# Reshaping a minibinder against IbaG

The target is the acid stress protein IbaG from Buchnera aphidicola.

Target sequence: MKLLHTEIKNILKNKLLLKEIIIKGFEKNIEIIAIGQIFLNLKQVQRQKIIYAPLMKYFENNDIHSICIEAYTLKEWSKIQKKM

Starting binder: PNLPPDVQFIIMRLYFLQQRLKEKRKSLSEEDKAIADELDKLIDEFMEVADNNEKPSDEFIESLMESLRKIKPRLPKRYAKQLEKVLEILEKMQ

Modelled complex:
């Protein structure tokens, strides 16, 4: 586990009301899967902004190069899991 | 919900640029405030297109690129570099 990934996970858990968060990726190229009712009735860009806001510092410091986000409500996540 | 990776990278960079300009607004000249307002409108337009989950038309992408190319030389170098990265991705989408 990379220190950056642990820090990102802890920040998102502390700032956002999420049911589950999965951090993946390699070094500074981060993949985030966030599951929570906080996304209910929100469009994709709005969901992205919610996740980006607490991470502003890491982008400014060049600690993060890229972020790829999948943001789901509990219902949406359940449908994806059944499809698999 | 899946925005394409290219679109997400553009959103990320535009979002951070937009927020940084809002944070620094009080220290901006009147000319730089006007440039920031132009950019803010373009970013909001792109964000709305991305929220529709439709593939942006080639016409829309080309229009956005043209507008960003006009704004880029009017920005301080540190902000212009972010627009350069966005332009590179937009060019790749064509």
């Amino acid at each position: 586990m990379k220190l950056l990934h642990t820090e990102i996970k802890n920040i998102l858990k502390n700032k956002l009301l999420l049911k589950e968060i999965i951090i993946k990726g390699f070094e500074k190229n981060i993949e985030i899967i966030a599951i929570g009712q906080i996304f209910l009735n929100l469009k994709q860009v709005q969901r992205q902004k919610i996740i980006y806001a607490p991470l502003m510092k890491y982008f400014e410091n060049n600690d993060i190069h890229s972020i790829c986000i999948e943001a789901y409500t509990l219902k949406e996540w359940s449908k994806i899991q059944k499809k698999m | 919900p899946n925005l394409p990776p290219d679109v997400q990278f553009i959103i990320m960079r535009l979002y951070f640029l937009q927020q940084r300009l809002k944070e620094k607004r009080k220290s901006l000249s009147e000319e730089d405030k006007a440039i920031a307002d132009e950019l803010d409108k373009l970013i909001d337009e792109f964000m709305e297109v991305a929220d529709n989950n439709e593939k942006p038309s080639d016409e829309f992408i080309e229009s956005l690129m043209e507008s960003l190319r006009k704004i880029k030389p009017r920005l301080p170098k540190r902000y212009a570099k972010q627009l350069e990265k966005v332009l590179e991705i937009l060019e790749k989408m064509q």

All structures and outcomes here are computed predictions, untested in the lab.

## Helix 1 and the N-terminal loop

Problem: In the starting binder, Pro1 grazes target Gln44, Phe16 lies against target Tyr52, Met56 and Phe59, and Gln19 meets that same methionine. Could P1W, F16M and Q19F boost binding?

Solution: No, predicted binding falls sharply. Trp1 gains a backbone hydrogen bond with target Gln44 and Phe19 keeps target Met56, but Met16 loses target Tyr52. Flexible methionine may fill this hydrophobic patch less well than a ring. The starting binder remains the parent, the best design so far.

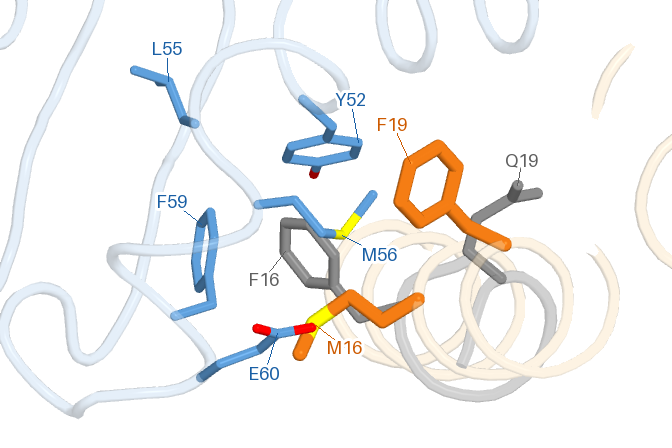
F16M and Q19F near target Tyr52, Met56 and Phe59, with old side chains gray, new ones orange and target residues blue. Each close-up shows one of several predicted models, with close polar atoms joined by dashes; only those that persist from model to model count as bonds in the text.

Problem: Binder Phe9 rests against target Ser66, while Pro5 and Ile10 make no lasting contact. Do P5K, F9Y and I10V favour or disfavour binding?

Solution: They favour predicted binding, and this design becomes the parent. Tyr9 stays on target Ser66, Val10 remains unengaged, and Lys5 reaches target Cys68. Broader coverage of the target's strand may help, though no replacement is tested alone.

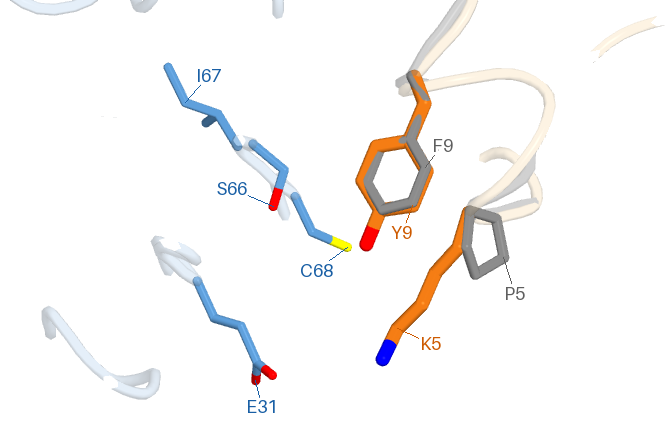
F9Y and P5K beside target Ser66, Ile67 and Cys68.

Problem: Binder Asn2 touches target Glu70 and hydrogen-bonds to target Tyr72, Gln19 meets target Met56, and Arg78 is unengaged. Are N2P, Q19E and R78H a good or bad idea?

Solution: Good idea: predicted affinity rises, giving a new parent. Pro2 and Glu19 keep target Glu70 and Met56, and His78 stays clear. Hydrogen bonds to target Tyr72 and Gln48 disappear, so contacts don't explain the gain. Proline may stiffen the loop.

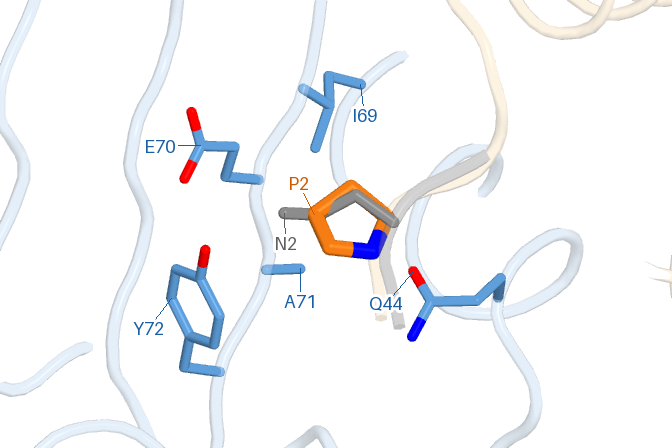
N2P near target Glu70 and Tyr72.

## Around target Val45 and Glu60

Problem: Binder Ile11 touches target Val45, Arg20 forms a salt bridge with target Glu60, and Lys33 has no target partner. Could I11V, R20Y and K33Q strengthen binding?

Solution: No, modelled binding weakens, and the parent stays. Val11 keeps its contact, Tyr20 trades the bridge for a brush with target Met56, and binder Met12 loses target Ile67. Which replacement is responsible is unclear.

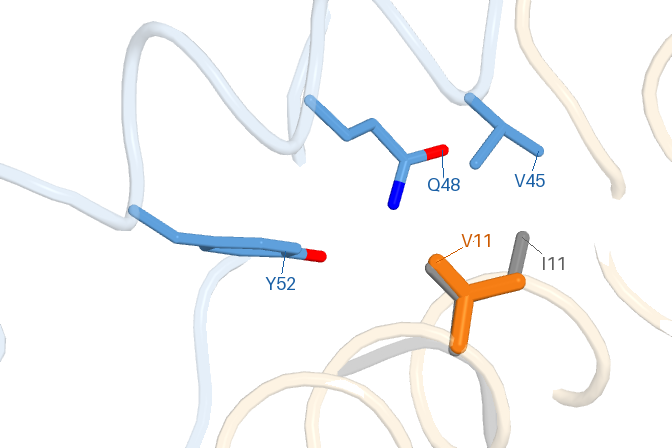
I11V beside target Val45, Gln48 and Tyr52.

Problem: Binder Arg20 pairs with target Glu60, Ala50 skims target Val45, and Met65 is off the interface. Do R20Y, A50I and M65I help or hinder?

Solution: Neither: predicted binding is about level, so the parent stands. The bridge goes, but Ile50 settles against target Val45 and binder Asp51 gains a hydrogen bond to the target's Gln46 backbone. Either these compensate or the bridge matters little.

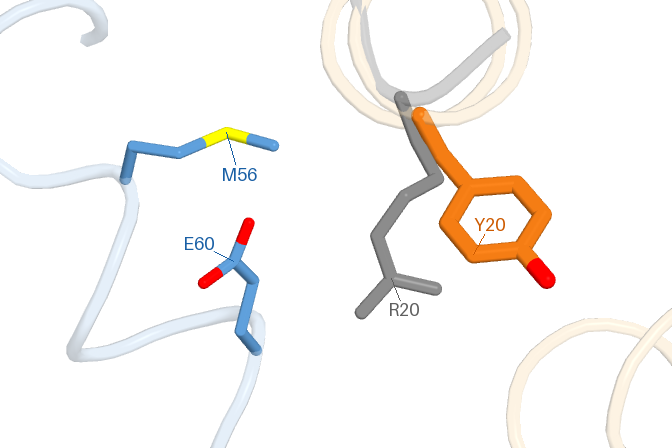
R20Y near target Met56 and Glu60.

Problem: Binder Leu3 touches target Gln44, Arg13 hydrogen-bonds to the target's His65 backbone, and Glu23 sits near like-charged target Glu60. How about L3Y, R13E and E23D?

Solution: Bad idea; predicted binding drops, and the design is set aside. Tyr3 spreads onto target Val45 and Gln48, but Asp23 retains the charge repulsion and Glu13 loses the hydrogen bond. That may be the cost, since glutamate cannot donate to a backbone carbonyl as arginine can.

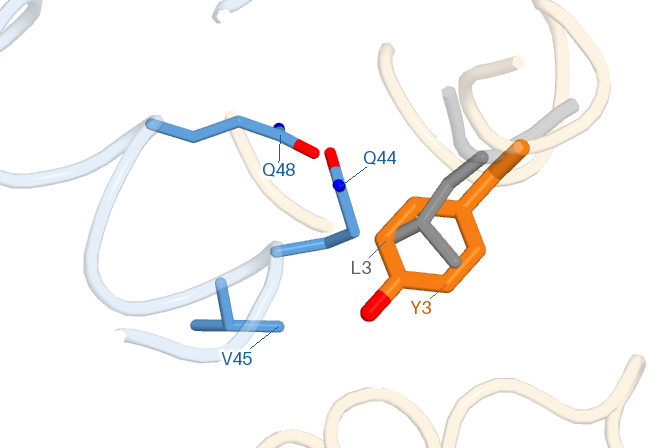
L3Y beside target Gln44, Val45 and Gln48.

Problem: Binder Pro1 brushes target Gln44, Ile11 meets target Val45, and loop residue Glu54 is unengaged. Could P1E, I11V and E54G boost binding?

Solution: No, computed binding stays about level, and the parent is kept. Contacts are unchanged, suggesting that the smaller valine covers target Val45 adequately.

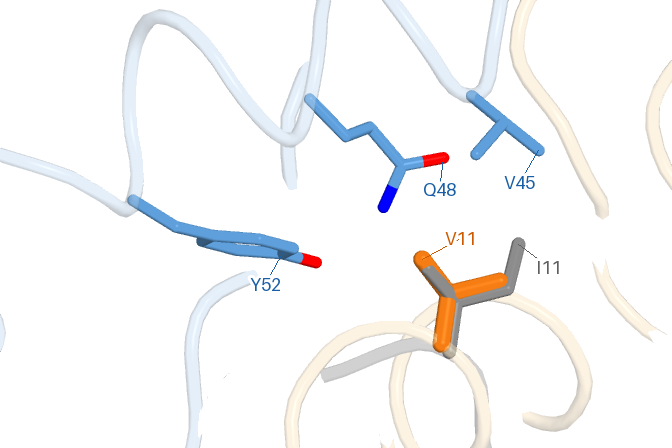
I11V with target Val45, Gln48 and Tyr52.

## The middle of helix 1 and the end of helix 2

Problem: Binder Pro2 touches target Glu70, Met12 nestles among target Tyr52, Phe59, Ser66 and Ile67, and Arg13 bonds to the target's His65 backbone. Do P2S, M12Y and R13Q favour or disfavour binding?

Solution: They strongly disfavour predicted binding and are dropped. Ser2 keeps its contact and Tyr12 hydrogen-bonds to the target's Ile67 backbone, but Gln13 disengages and both Tyr9 and Tyr12 miss target Ser66. The rigid ring may fit poorly, and glutamine may be too short.

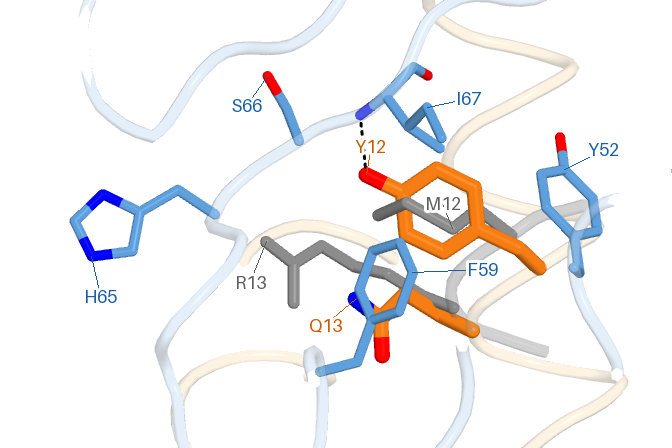
M12Y and R13Q near target Tyr52, Phe59, His65 and Ile67.

Problem: Binder Asp51 touches target Lys43 and Val45 and hydrogen-bonds to the backbone of target Gln44 and Val45. Binder Leu3 meets target Gln44, and Arg13 bonds to target His65. Are L3I, R13E and D51L a good idea?

Solution: Bad idea; predicted affinity plunges, leaving the parent in place. Ile3 and Glu13 make no stable contact. Leu51 touches target Gln44, Val45 and Gln48 but cannot accept hydrogen bonds. Aspartate probably caps the exposed backbone NH groups where this target helix begins.

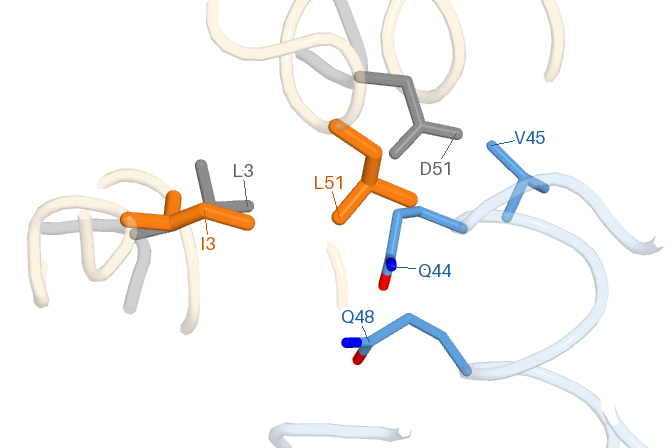
D51L and L3I near target Gln44, Val45 and Gln48, with the old binder overlaid on the new pose.

Problem: Binder Gln8 touches target Gln48 and Cys68, with backbone-involving hydrogen bonds to target Tyr52 and Ile69. Phe16 covers target Tyr52, Met56, Phe59 and Ile67, while Ala50 skims target Val45. Could Q8L, F16H and A50I improve binding?

Solution: No, binding is predicted to fall steeply, and the parent stays. Leu8 retains only target Gln48, while His16 hydrogen-bonds to target Tyr52 and Glu60 but loses Ile67. Ile50 was tolerated earlier, so the likelier costs are the lost bonds at position 8 and a polar ring in a greasy patch.

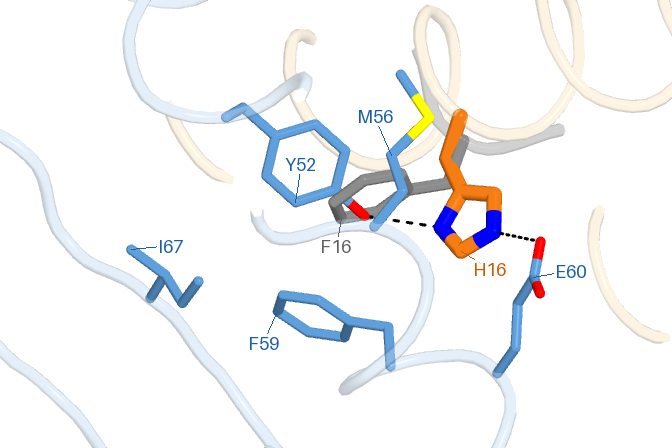
F16H among target Tyr52, Met56, Phe59, Glu60 and Ile67.

Problem: Binder Asp51 bonds to the backbone of target Gln44 and Val45. Does D51Y alone help or hinder?

Solution: It greatly hinders predicted binding and is discarded. Tyr51 merely touches target Val45, and binder Leu3, Gln8 and Ile11 lose contacts too. This lone replacement shows that the position matters, probably because a bulky ring both removes the cap and displaces neighbours.

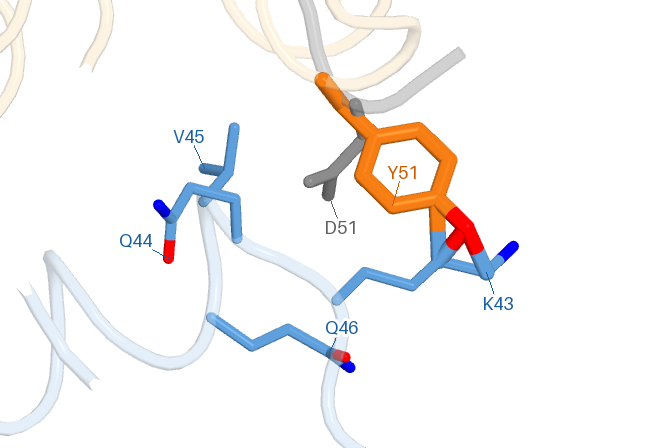
D51Y beside target Lys43, Gln44, Val45 and Gln46.

Problem: Around that same bonded Asp51, binder Ala50 grazes target Val45 and binder Asn52 hydrogen-bonds to target Lys43. Good or bad idea: A50G, D51A and N52E?

Solution: Bad idea; modelled binding declines, so the parent holds. Gly50 and Ala51 only skim the target, and Glu52 finds no partner despite its charge. With no bulk added at 51, the missing hydrogen bonds are a plausible cause.

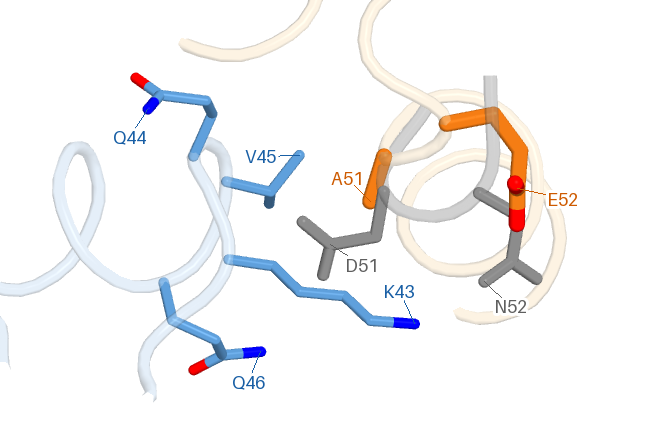
D51A and N52E near target Lys43, Gln44 and Val45.

## The target's helical face

Problem: Binder Tyr15 lies across target Lys49, Tyr52 and Ala53, Arg13 bonds to target His65, and Glu23 neighbours target Glu60. Could R13L, Y15R and E23A boost binding?

Solution: No, predicted binding suffers badly, and the parent remains. Ala23 removes one repulsion, but Arg15 introduces another with target Lys49, and Leu13 disengages. The new charge clash and lost hydrogen bond probably outweigh the relief.

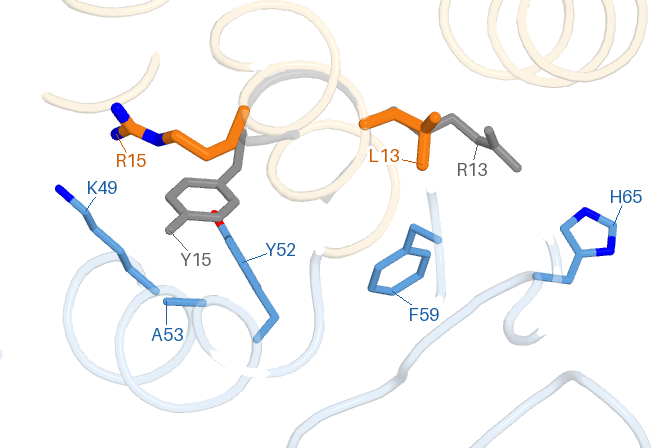
Y15R and R13L near target Lys49, Tyr52 and His65.

Problem: Binder Ile11 meets target Val45, Arg20 pairs with target Glu60, and Met47 touches target Val45 and Lys49. Do I11V, R20Y and M47F favour or disfavour binding?

Solution: Neither, by prediction, so the parent stands. Val11 and Phe47 preserve their contacts, while Tyr20 loses the bridge. That bridge looks dispensable, and the earlier drop with I11V and R20Y may involve K33Q, though contacts don't show how.

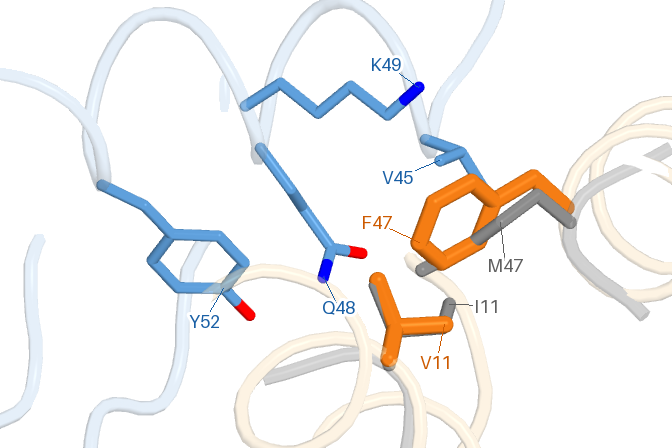
I11V and M47F beside target Val45 and Lys49.

Problem: Binder Tyr15 and Phe16 together span target Lys49, Tyr52, Ala53, Met56, Phe59 and Ile67, while Glu23 sits near target Glu60. How about Y15L, F16N and E23R?

Solution: Bad idea; expected affinity drops, and the design is set aside. Arg23 forms a salt bridge with target Glu60, but Leu15 loses target Ala53 and Asn16 touches only target Glu60. The bridge apparently cannot repay the lost aromatic packing.

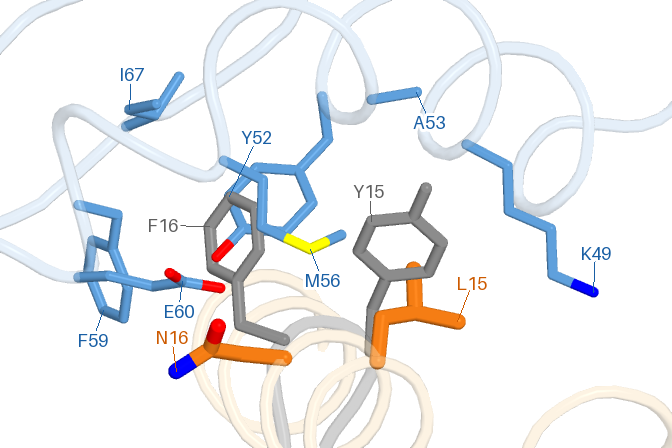
F16N and Y15L near target Tyr52, Met56, Phe59 and Glu60.

Problem: Binder Arg13 and Asp51 both bond to target backbone, and Met47 touches target Val45 and Lys49. Could R13N, M47I and D51N strengthen binding?

Solution: No, computed binding falls sharply, and the parent stays. Asn13 disengages, Ile47 loses target Lys49, and Asn51 keeps only the hydrogen bond to target Val45. A neutral amide may cap the helix less well, though all three replacements shed contacts.

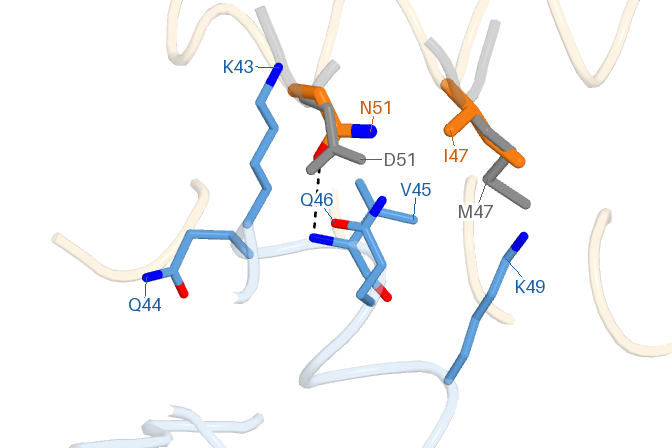
D51N and M47I near target Gln44, Val45 and Lys49.

## Helix 4

Problem: Binder Gln82 has no lasting contact with the target. Does Q82G favour or disfavour binding?

Solution: It favours predicted binding and is carried forward. Gly82 touches no target residue, but binder His78 now hydrogen-bonds to the backbone of target Phe59 and Glu60 and touches target Asn62. Binder Glu23's repulsion disappears, though Gln8 and Met12 each lose a contact. Glycine may let helix 4 settle closer.

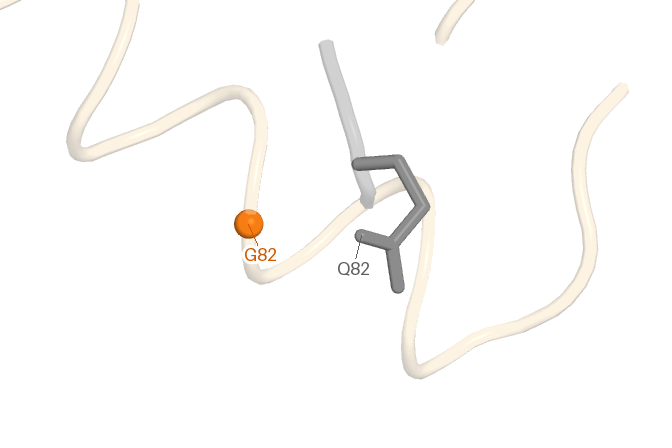
Q82G, with the old binder overlaid on the new pose and no target residue close enough to draw.

## What IbaG wants from a binder

That last design is the best overall, combining N2P, P5K, F9Y, I10V, Q19E, R78H and Q82G. Its modelled interface is confident, and its predicted binding far exceeds the starting binder's.

Final binder: PPLPKDVQYVIMRLYFLQERLKEKRKSLSEEDKAIADELDKLIDEFMEVADNNEKPSDEFIESLMESLRKIKPRLPKHYAKGLEKVLEILEKMQ

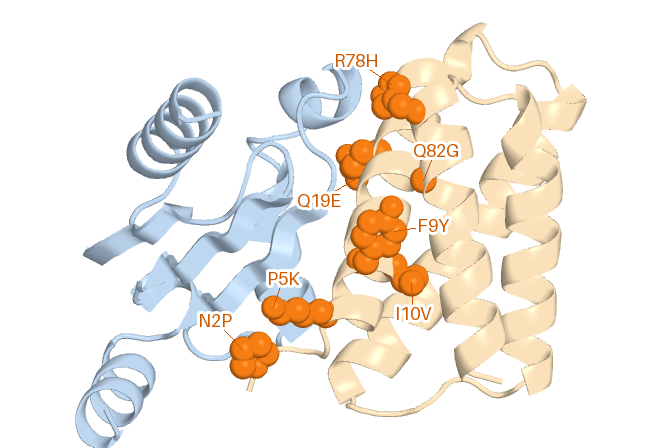
The final complex, with the target pale blue, the binder pale orange and side chains changed from the start as orange spheres.

The predictions favour a hydrophobic centre held by hydrogen bonds to target backbone. Binder Met12, Tyr15 and Phe16 supply a flexible chain and two rings around target Tyr52. Binder Asp51 offers a small carboxylate to target Gln44 and Val45, while Gln8 and the long Arg13 bond to target Ile69 and His65. Among these, only Asp51 is tested alone.

At the edges, the predictions favour Lys5 and Tyr9 along the target's strand, and Gly82 with His78 reaching toward target Phe59. Binder positions 11 and 47 tolerate valine and phenylalanine, and the Arg20 salt bridge appears optional. The predictions argue against replacing binder Asp51, shortening Arg13, making position 16 polar, or placing positive charge beside target Lys49.